# Mutating a minibinder against a PIN-family toxin

The target, a putative PIN-family toxin component of a Planctomycetota toxin-antitoxin system: MRIFFDTNVYVAEALLGEWAEAMISATVRAAWRIFISDDVLDEIQRVLTDDLGFSARLARLTRQRCVRRSICIREIASRHEVPGDPADSPILRAALAASADYLVTNDQHLLELDPYEGLRIISMSAYHELLKNEGLIP

The starting 93-residue minibinder: SSSEKEQIKFILKLILDIAKQLKGNPKVQKELEKKVEELLKNFDVSEESIEKLKKLAEAVVKISKSRKAKIINFVVTFLSEQYKKEKKEEKKN

Predicted structure:
């Protein structure tokens, strides 16, 4: 499986610890490939420091953990857009450039596009249920 | 656990920060601040307090519509779902 997580999935992991960590850890243990772009990595770091008040050190450590677990891909300019939220267009483009099977997000404007050109766009809850059905989490 | 309690208190403080920055709705701002402060005052992890947290996050994102508010609502929604699963597992044991 080729998985692309939205920025907010990683932010949930940073805020909730063990409650959110299990989903990403199960993906890694399954040897499923996690893809991430530099834009998502930059956004994680900005959100943690600028929006959520984390120290620069803690935000950098979070970024490094995301890099270690993932295949970093380069952004590719494309015509793909999120009409209801153009700011999310880079995430859609990156997931497509990675040839992801799933983009995991709770953003309603992204979810409305499912299915998108061979990409499934599913909620964090639906991904958790997918992992449970695969026997990868309890 | 005390770790869970502190994580949720941190999230409540983030909601309070957003509420304090709401423009154009002073009555709503004050009401949200009061509700957040009341929940923080005697906070303990329970189904009731998690539901109050969820309603606060939903109210804040509806008004603020900022990226910070959307992130917090996302996180709180996930937290609420995991807490319910955890309590269901405990009842089975």
């Amino acid at each position: 499986m080729r998985i692309f997580f939205d920025t907010n999935v990683y932010v949930a992991e940073a805020l909730l610890g063990e409650w959110a960590e299990a989903m990403i850890s199960a993906t890694v243990r399954a040897a499923w490939r996690i893809f991430i772009s530099d834009d998502v990595l930059d956004e994680i770091q900005r959100v943690l420091t600028d929006d959520l008040g984390f120290s620069a050190r803690l935000a950098r450590l979070t970024r490094q953990r995301c890099v270690r677990r993932s295949i970093c891909i380069r952004e590719i300019a494309s015509r793909h857009e999120v009409p209801g939220d153009p700011a999310d267009s880079p995430i859609l483009r990156a997931a497509l450039a990675a040839s992801a099977d799933y983009l995991v997000t709770n953003d309603q404007h992204l979810l409305e596009l499912d299915p998108y050109e061979g990409l499934r766009i599913i909620s964090m809850s639906a991904y958790h249920e997918l992992l449970k059905n695969e026997g990868l989490i309890p | 656990s005390s770790s869970e309690k502190e994580q949720i208190k941190f999230i409540l403080k983030l909601i309070l920060d957003i509420a304090k920055q709401l423009k154009g709705n002073p009555k709503v701002q004050k009401e949200l601040e009061k509700k957040v402060e009341e929940l923080l005052k005697n906070f303990d992890v329970s189904e009731e307090s998690i539901e109050k947290l969820k309603k606060l996050a939903e109210a804040v994102v509806k008004i603020s519509k900022s990226r910070k508010a959307k992130i917090i609502n996302f996180v709180v929604t996930f937290l609420s779902e995991q807490y319910k699963k955890e309590k269901k597992e405990e009842k089975k044991n």

The site was mostly helical. The target's Leu15, Leu16, Trp19, Leu52, Phe54 and Met124 offered a hydrophobic surface, alongside acidic Glu43 and Asp51 and polar Asn8 and Asn106. The binder covered it with helices 1 and 4. All structures and binding changes here were computed, not measured.

## 1. p.Glu81Lys

This mutant reversed the charge of binder Glu81, which hydrogen-bonded from helix 4 to target Ser125. My guess from the prediction is that it left binding unchanged. Lysine only grazed Ser125, but binder Lys85 gained a salt bridge to target Glu129, perhaps compensating. The starting design stayed.

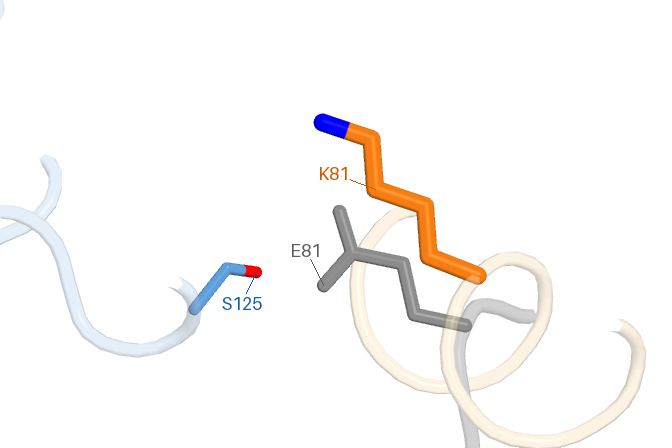
p.Glu81Lys beside target Ser125, with the old side chain gray, the new one orange and the target blue. In every panel, a dashed line is a polar contact in that particular model; the text goes by what most predictions agree on, which may be fewer bonds.

## 2. p.Ser49Asn

Binder Ser49, on helix 3, had no lasting target contact. It would seem that asparagine left predicted affinity where it was. It made no stable contact either, probably explaining the indifference, and was not kept.

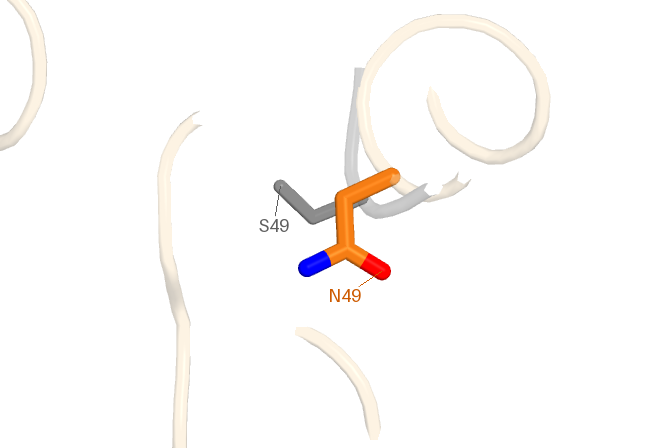
p.Ser49Asn, with no target residue near enough to draw.

## 3. p.Lys68Ala

Binder Lys68, on helix 4, lay against target Asp51 and hydrogen-bonded to its backbone. With alanine, the modelled interaction was essentially unaffected. The bond went, but the packing survived, and new contacts, including binder Ile72 against target Leu52, may have offset the loss. Lysine stayed.

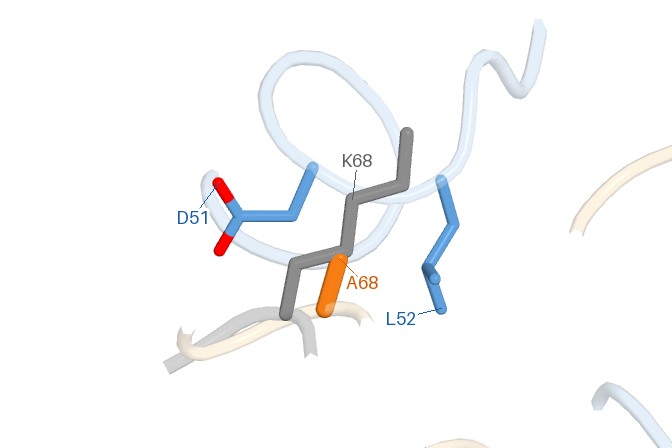
p.Lys68Ala with target Asp51 and Leu52.

## 4. p.Phe10Trp

Binder Phe10, on helix 1, rested on target Leu15 and Phe54. Tryptophan left computed affinity about as it was. The larger ring met the same partners, apparently finding little more to grip, and was dropped.

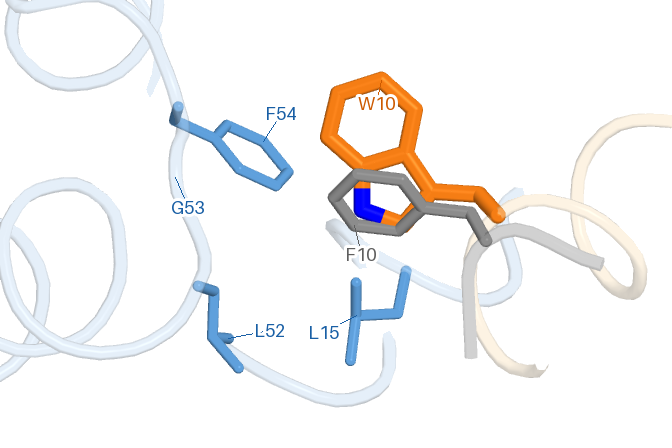
p.Phe10Trp with target Leu15, Leu52 and Phe54.

## 5. p.Ile71Tyr

Binder Ile71, on helix 4, touched target Val47. The outcome of p.Ile71Tyr was a large gain in predicted binding, making this the best design so far.

Tyrosine kept that contact, reached target Thr7, Asn8 and Val11, and hydrogen-bonded to target Glu43. A long ring tipped with a hydroxyl plausibly suited this partly greasy, partly polar patch. Binder Lys70 also gained salt bridges to target Asp85 and Asp107.

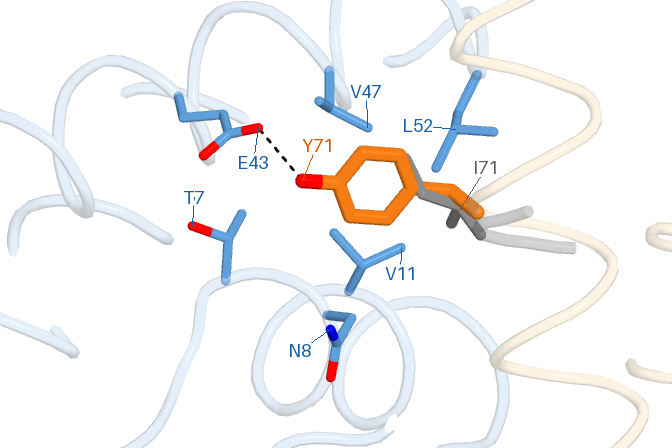
p.Ile71Tyr with target Thr7, Asn8, Val11, Glu43 and Val47.

## 6. p.Gln7Phe

Binder Gln7, on helix 1, lay against target Leu16 and hydrogen-bonded to its backbone. My reading is that phenylalanine greatly weakened predicted binding. The mutant could not be placed reliably, so no contacts explain this, though a bulky ring cannot supply the amide's hydrogen bond. Glutamine stayed.

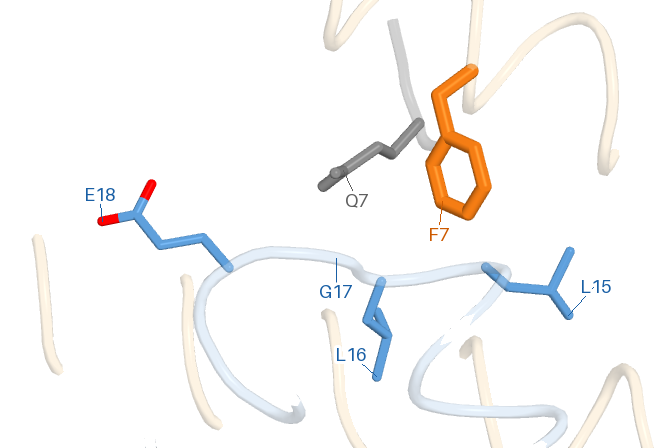
p.Gln7Phe with target Leu15, Leu16, Gly17 and Glu18.

## 7. p.Tyr71Leu

Binder Tyr71 spanned target Thr7, Asn8, Val11 and Val47 while bonding to Glu43. Leucine appeared to leave modelled affinity far lower. It touched only Asn8 and Val11, suggesting that hydrophobicity without tyrosine's reach and hydroxyl was insufficient. Tyrosine was retained.

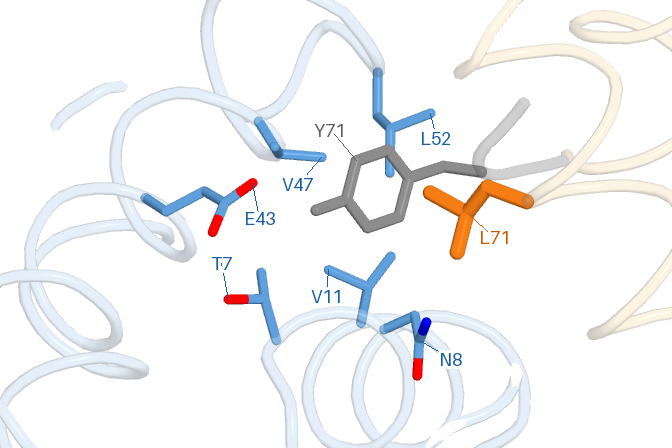
p.Tyr71Leu with target Asn8, Val11, Glu43 and Val47.

## 8. p.Leu14Phe

Binder Leu14, on helix 1, sat against target Leu52. With phenylalanine, the predicted interaction suffered badly. The ring still met Leu52, but on helix 4 binder Arg67 lost target Val47, binder Val75 lost target Val11, and binder Lys68 lost its hydrogen bond. The extra bulk may have nudged that helix away. Leucine stayed.

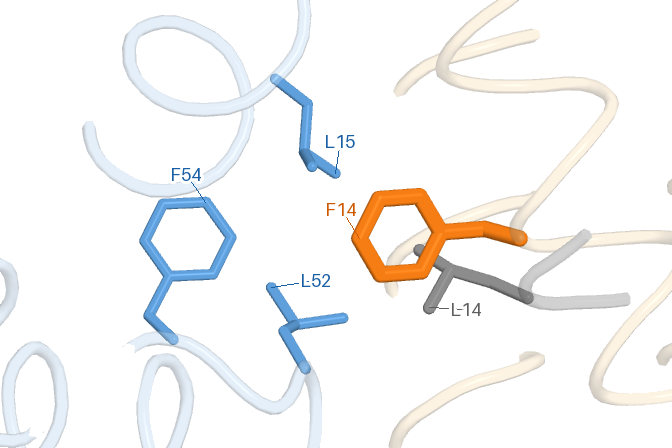
p.Leu14Phe with target Leu15, Leu52 and Phe54.

## 9. p.Phe78Tyr

Binder Phe78, on helix 4, nestled among target Leu16, Trp19, Ala20 and Met124. Adding a hydroxyl left expected affinity much the same. Tyrosine traded packing against Trp19 for a hydrogen bond to its backbone and touched target Ser125, apparently an even exchange. Phenylalanine stayed.

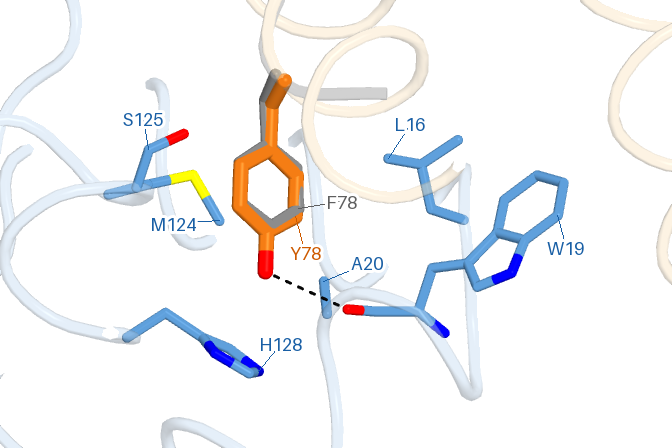
p.Phe78Tyr with target Leu16, Trp19, Ala20, Met124 and Ser125.

## 10. p.Phe74Lys

Binder Phe74, on helix 4, covered target Asn8, Asn106 and Asp107. The outcome of this mutation was a loss of predicted binding, and it was discarded. Lysine touched both asparagines and formed a salt bridge with Asp107, but binder Lys70 lost its own bridge there. The two lysines may have competed for one carboxylate.

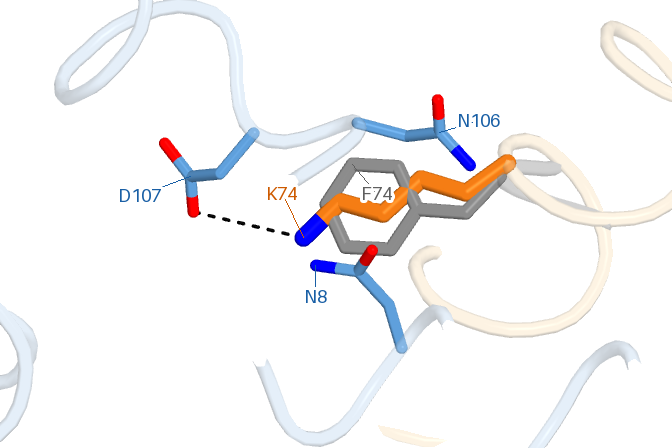
p.Phe74Lys with target Asn8, Asn106 and Asp107.

## 11. p.Phe78Leu

Here leucine replaced the binder ring lying among target Leu16, Trp19, Ala20 and Met124. Going by the model, I'd say it weakened binding sharply. Leucine missed Ala20, binder Glu4 and Ile8 stopped packing against target Trp19, and binder Val75 lost target Val11. This pocket probably needed a full aromatic ring, and Phe78 remained.

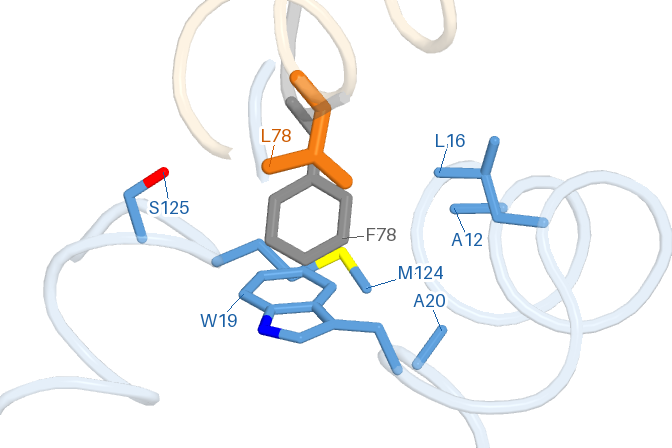
p.Phe78Leu with target Leu16, Trp19, Ala20 and Met124.

## 12. p.Arg67Asn

Binder Arg67, on helix 4, paired with target Asp51 and touched Val47, despite the target's positive Arg46 nearby. It would seem that asparagine left computed affinity lower. It merely brushed Asp51, and binder Lys68 lost its hydrogen bond there. Arginine stayed, its reach and charge presumably outweighing any repulsion.

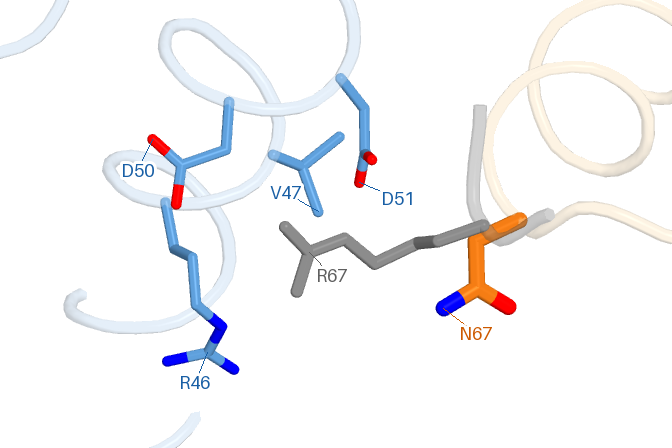
p.Arg67Asn with target Arg46, Val47, Asp50 and Asp51.

## 13. p.Leu79Phe

Binder Leu79, on helix 4, leaned on target Leu16 and Trp19. The mutant's predicted interaction was largely unaffected. Phenylalanine kept both partners, while Trp19 gained binder Gln82 and lost binder Ile8. There seemed to be room for a ring but no reward, so leucine stayed.

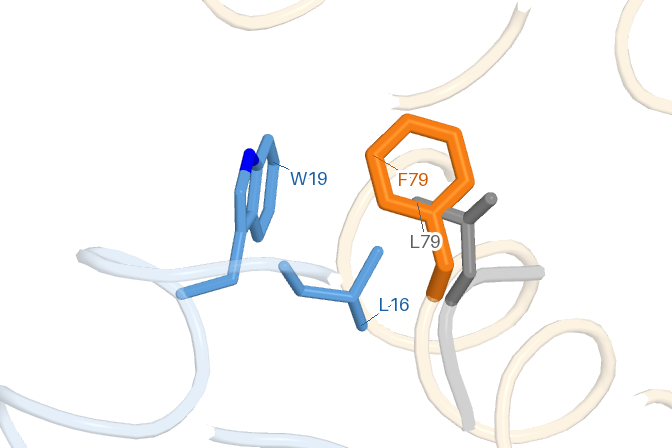
p.Leu79Phe with target Leu16 and Trp19.

## 14. p.Gln82Met

Binder Gln82, on helix 4, touched target His128. Methionine improved predicted affinity and joined Tyr71 in the best design so far. It still met His128, while binder Phe78 gained target Met23 and binder Glu81 went from hydrogen-bonding with target Ser125 to packing against it. A flexible nonpolar chain may have fitted better beside the hydrophobic pocket.

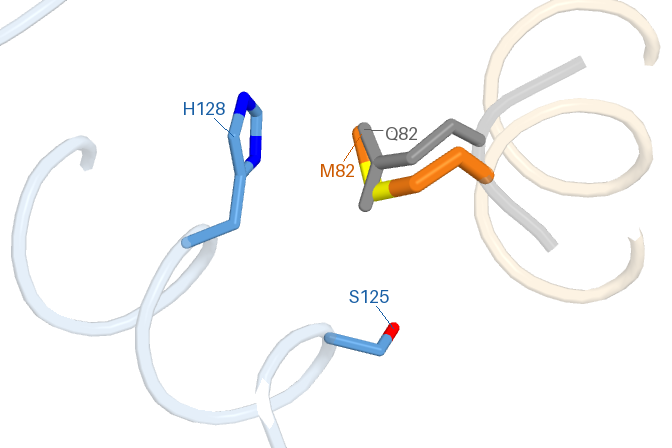
p.Gln82Met with target Ser125 and His128.

## 15. p.Lys68Ala

With Tyr71 and Met82 in place, binder Lys68 still touched target Asp51 and bonded to its backbone. The outcome of trimming it was no real change in modelled binding. Alanine kept the packing, and binder Arg67 and Ile72 settled against target Asp51 and Leu52 respectively, possibly compensating. Lysine was kept.

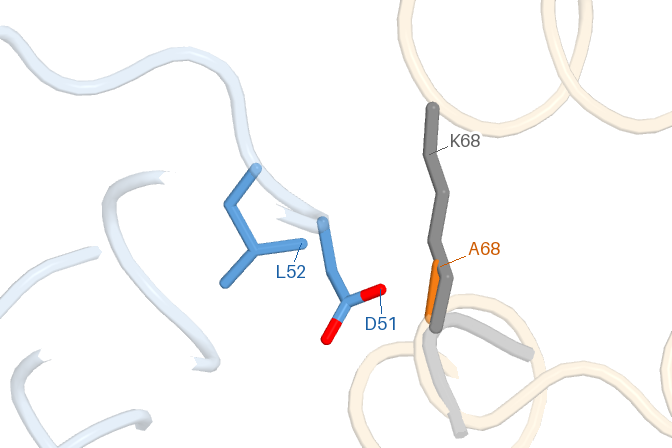
p.Lys68Ala with target Asp51 and Leu52.

## 16. p.Phe74Gln

Binder Phe74 faced the target's polar Asn8, Asn106 and Asp107. My guess from the prediction is that glutamine strengthened binding, and this became the best design so far.

Glutamine touched both asparagines, hydrogen-bonding to Asn8 and, through its own backbone, to Asn106. Binder Glu81 regained its bond to target Ser125, though binder Lys70 lost its bridge to target Asp85. A neutral amide likely matched this patch without the charge competition suspected for lysine.

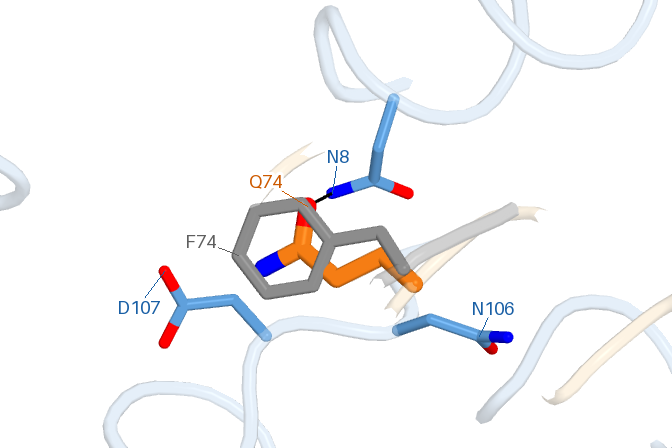
p.Phe74Gln with target Asn8, Asn106 and Asp107.

## 17. p.Gln7Glu

Binder Gln7 touched target Leu16 and bonded to its backbone. Glutamate seemed to leave expected affinity where it was. The bond disappeared, but the packing held and binder Ile11 reached target Leu15, so shape may have mattered more than that bond. Glutamine stayed.

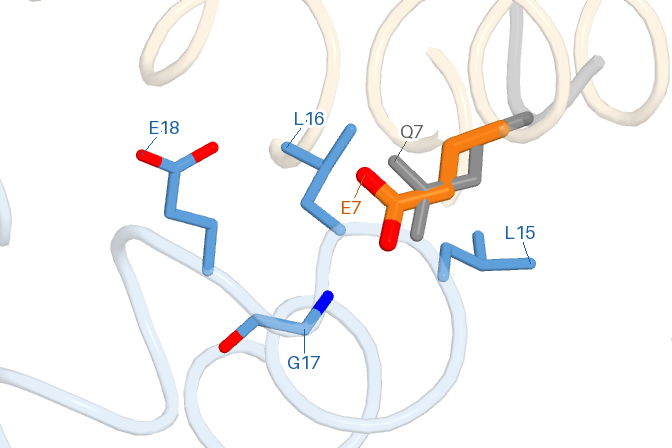
p.Gln7Glu with target Leu15, Leu16, Gly17 and Glu18.

## 18. p.Val36Ala

Binder Val36, on helix 2, had no persistent target contact. The computed interaction was about the same with alanine. It too stayed off the interface, the likely reason, although binder Ile11 picked up target Leu15. The mutation was not kept.

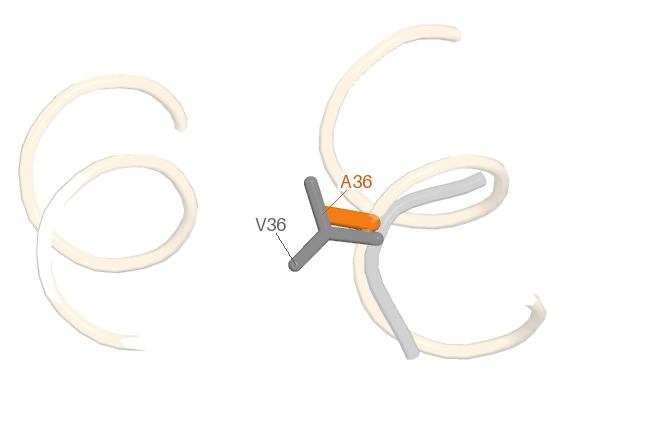
p.Val36Ala, with no target residue near enough to draw.

## What this target wants from a binder

The best design overall was mutant 16, carrying p.Ile71Tyr, p.Phe74Gln and p.Gln82Met. It was predicted to bind far better than the start, with a confidently modelled interface.

Its sequence: SSSEKEQIKFILKLILDIAKQLKGNPKVQKELEKKVEELLKNFDVSEESIEKLKKLAEAVVKISKSRKAKYINQVVTFLSEMYKKEKKEEKKN

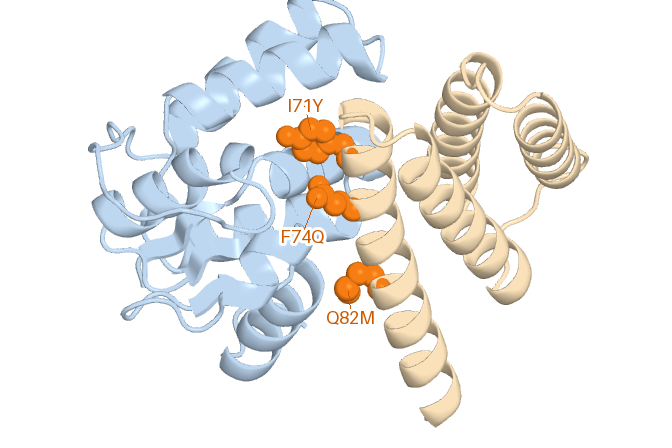
The final complex, with the target pale blue, the binder pale orange and the changed side chains as orange spheres.

The predictions favored an interface carried by binder helix 4. They preferred tyrosine at 71, reaching target Val11 and Glu43, and a neutral amide at 74, facing target Asn8 and Asn106. They also favored phenylalanine or tyrosine at 78 in the hydrophobic pocket, methionine at 82 against target His128, and arginine at 67 beside the target's acids. On helix 1, they favored leucine at 14 and a slim polar side chain at 7.

The changes to avoid were phenylalanine at binder positions 7 or 14, leucine at 71 or 78, lysine at 74 and asparagine at 67. Extra bulk at 10 or 79 was tolerated but brought no predicted benefit.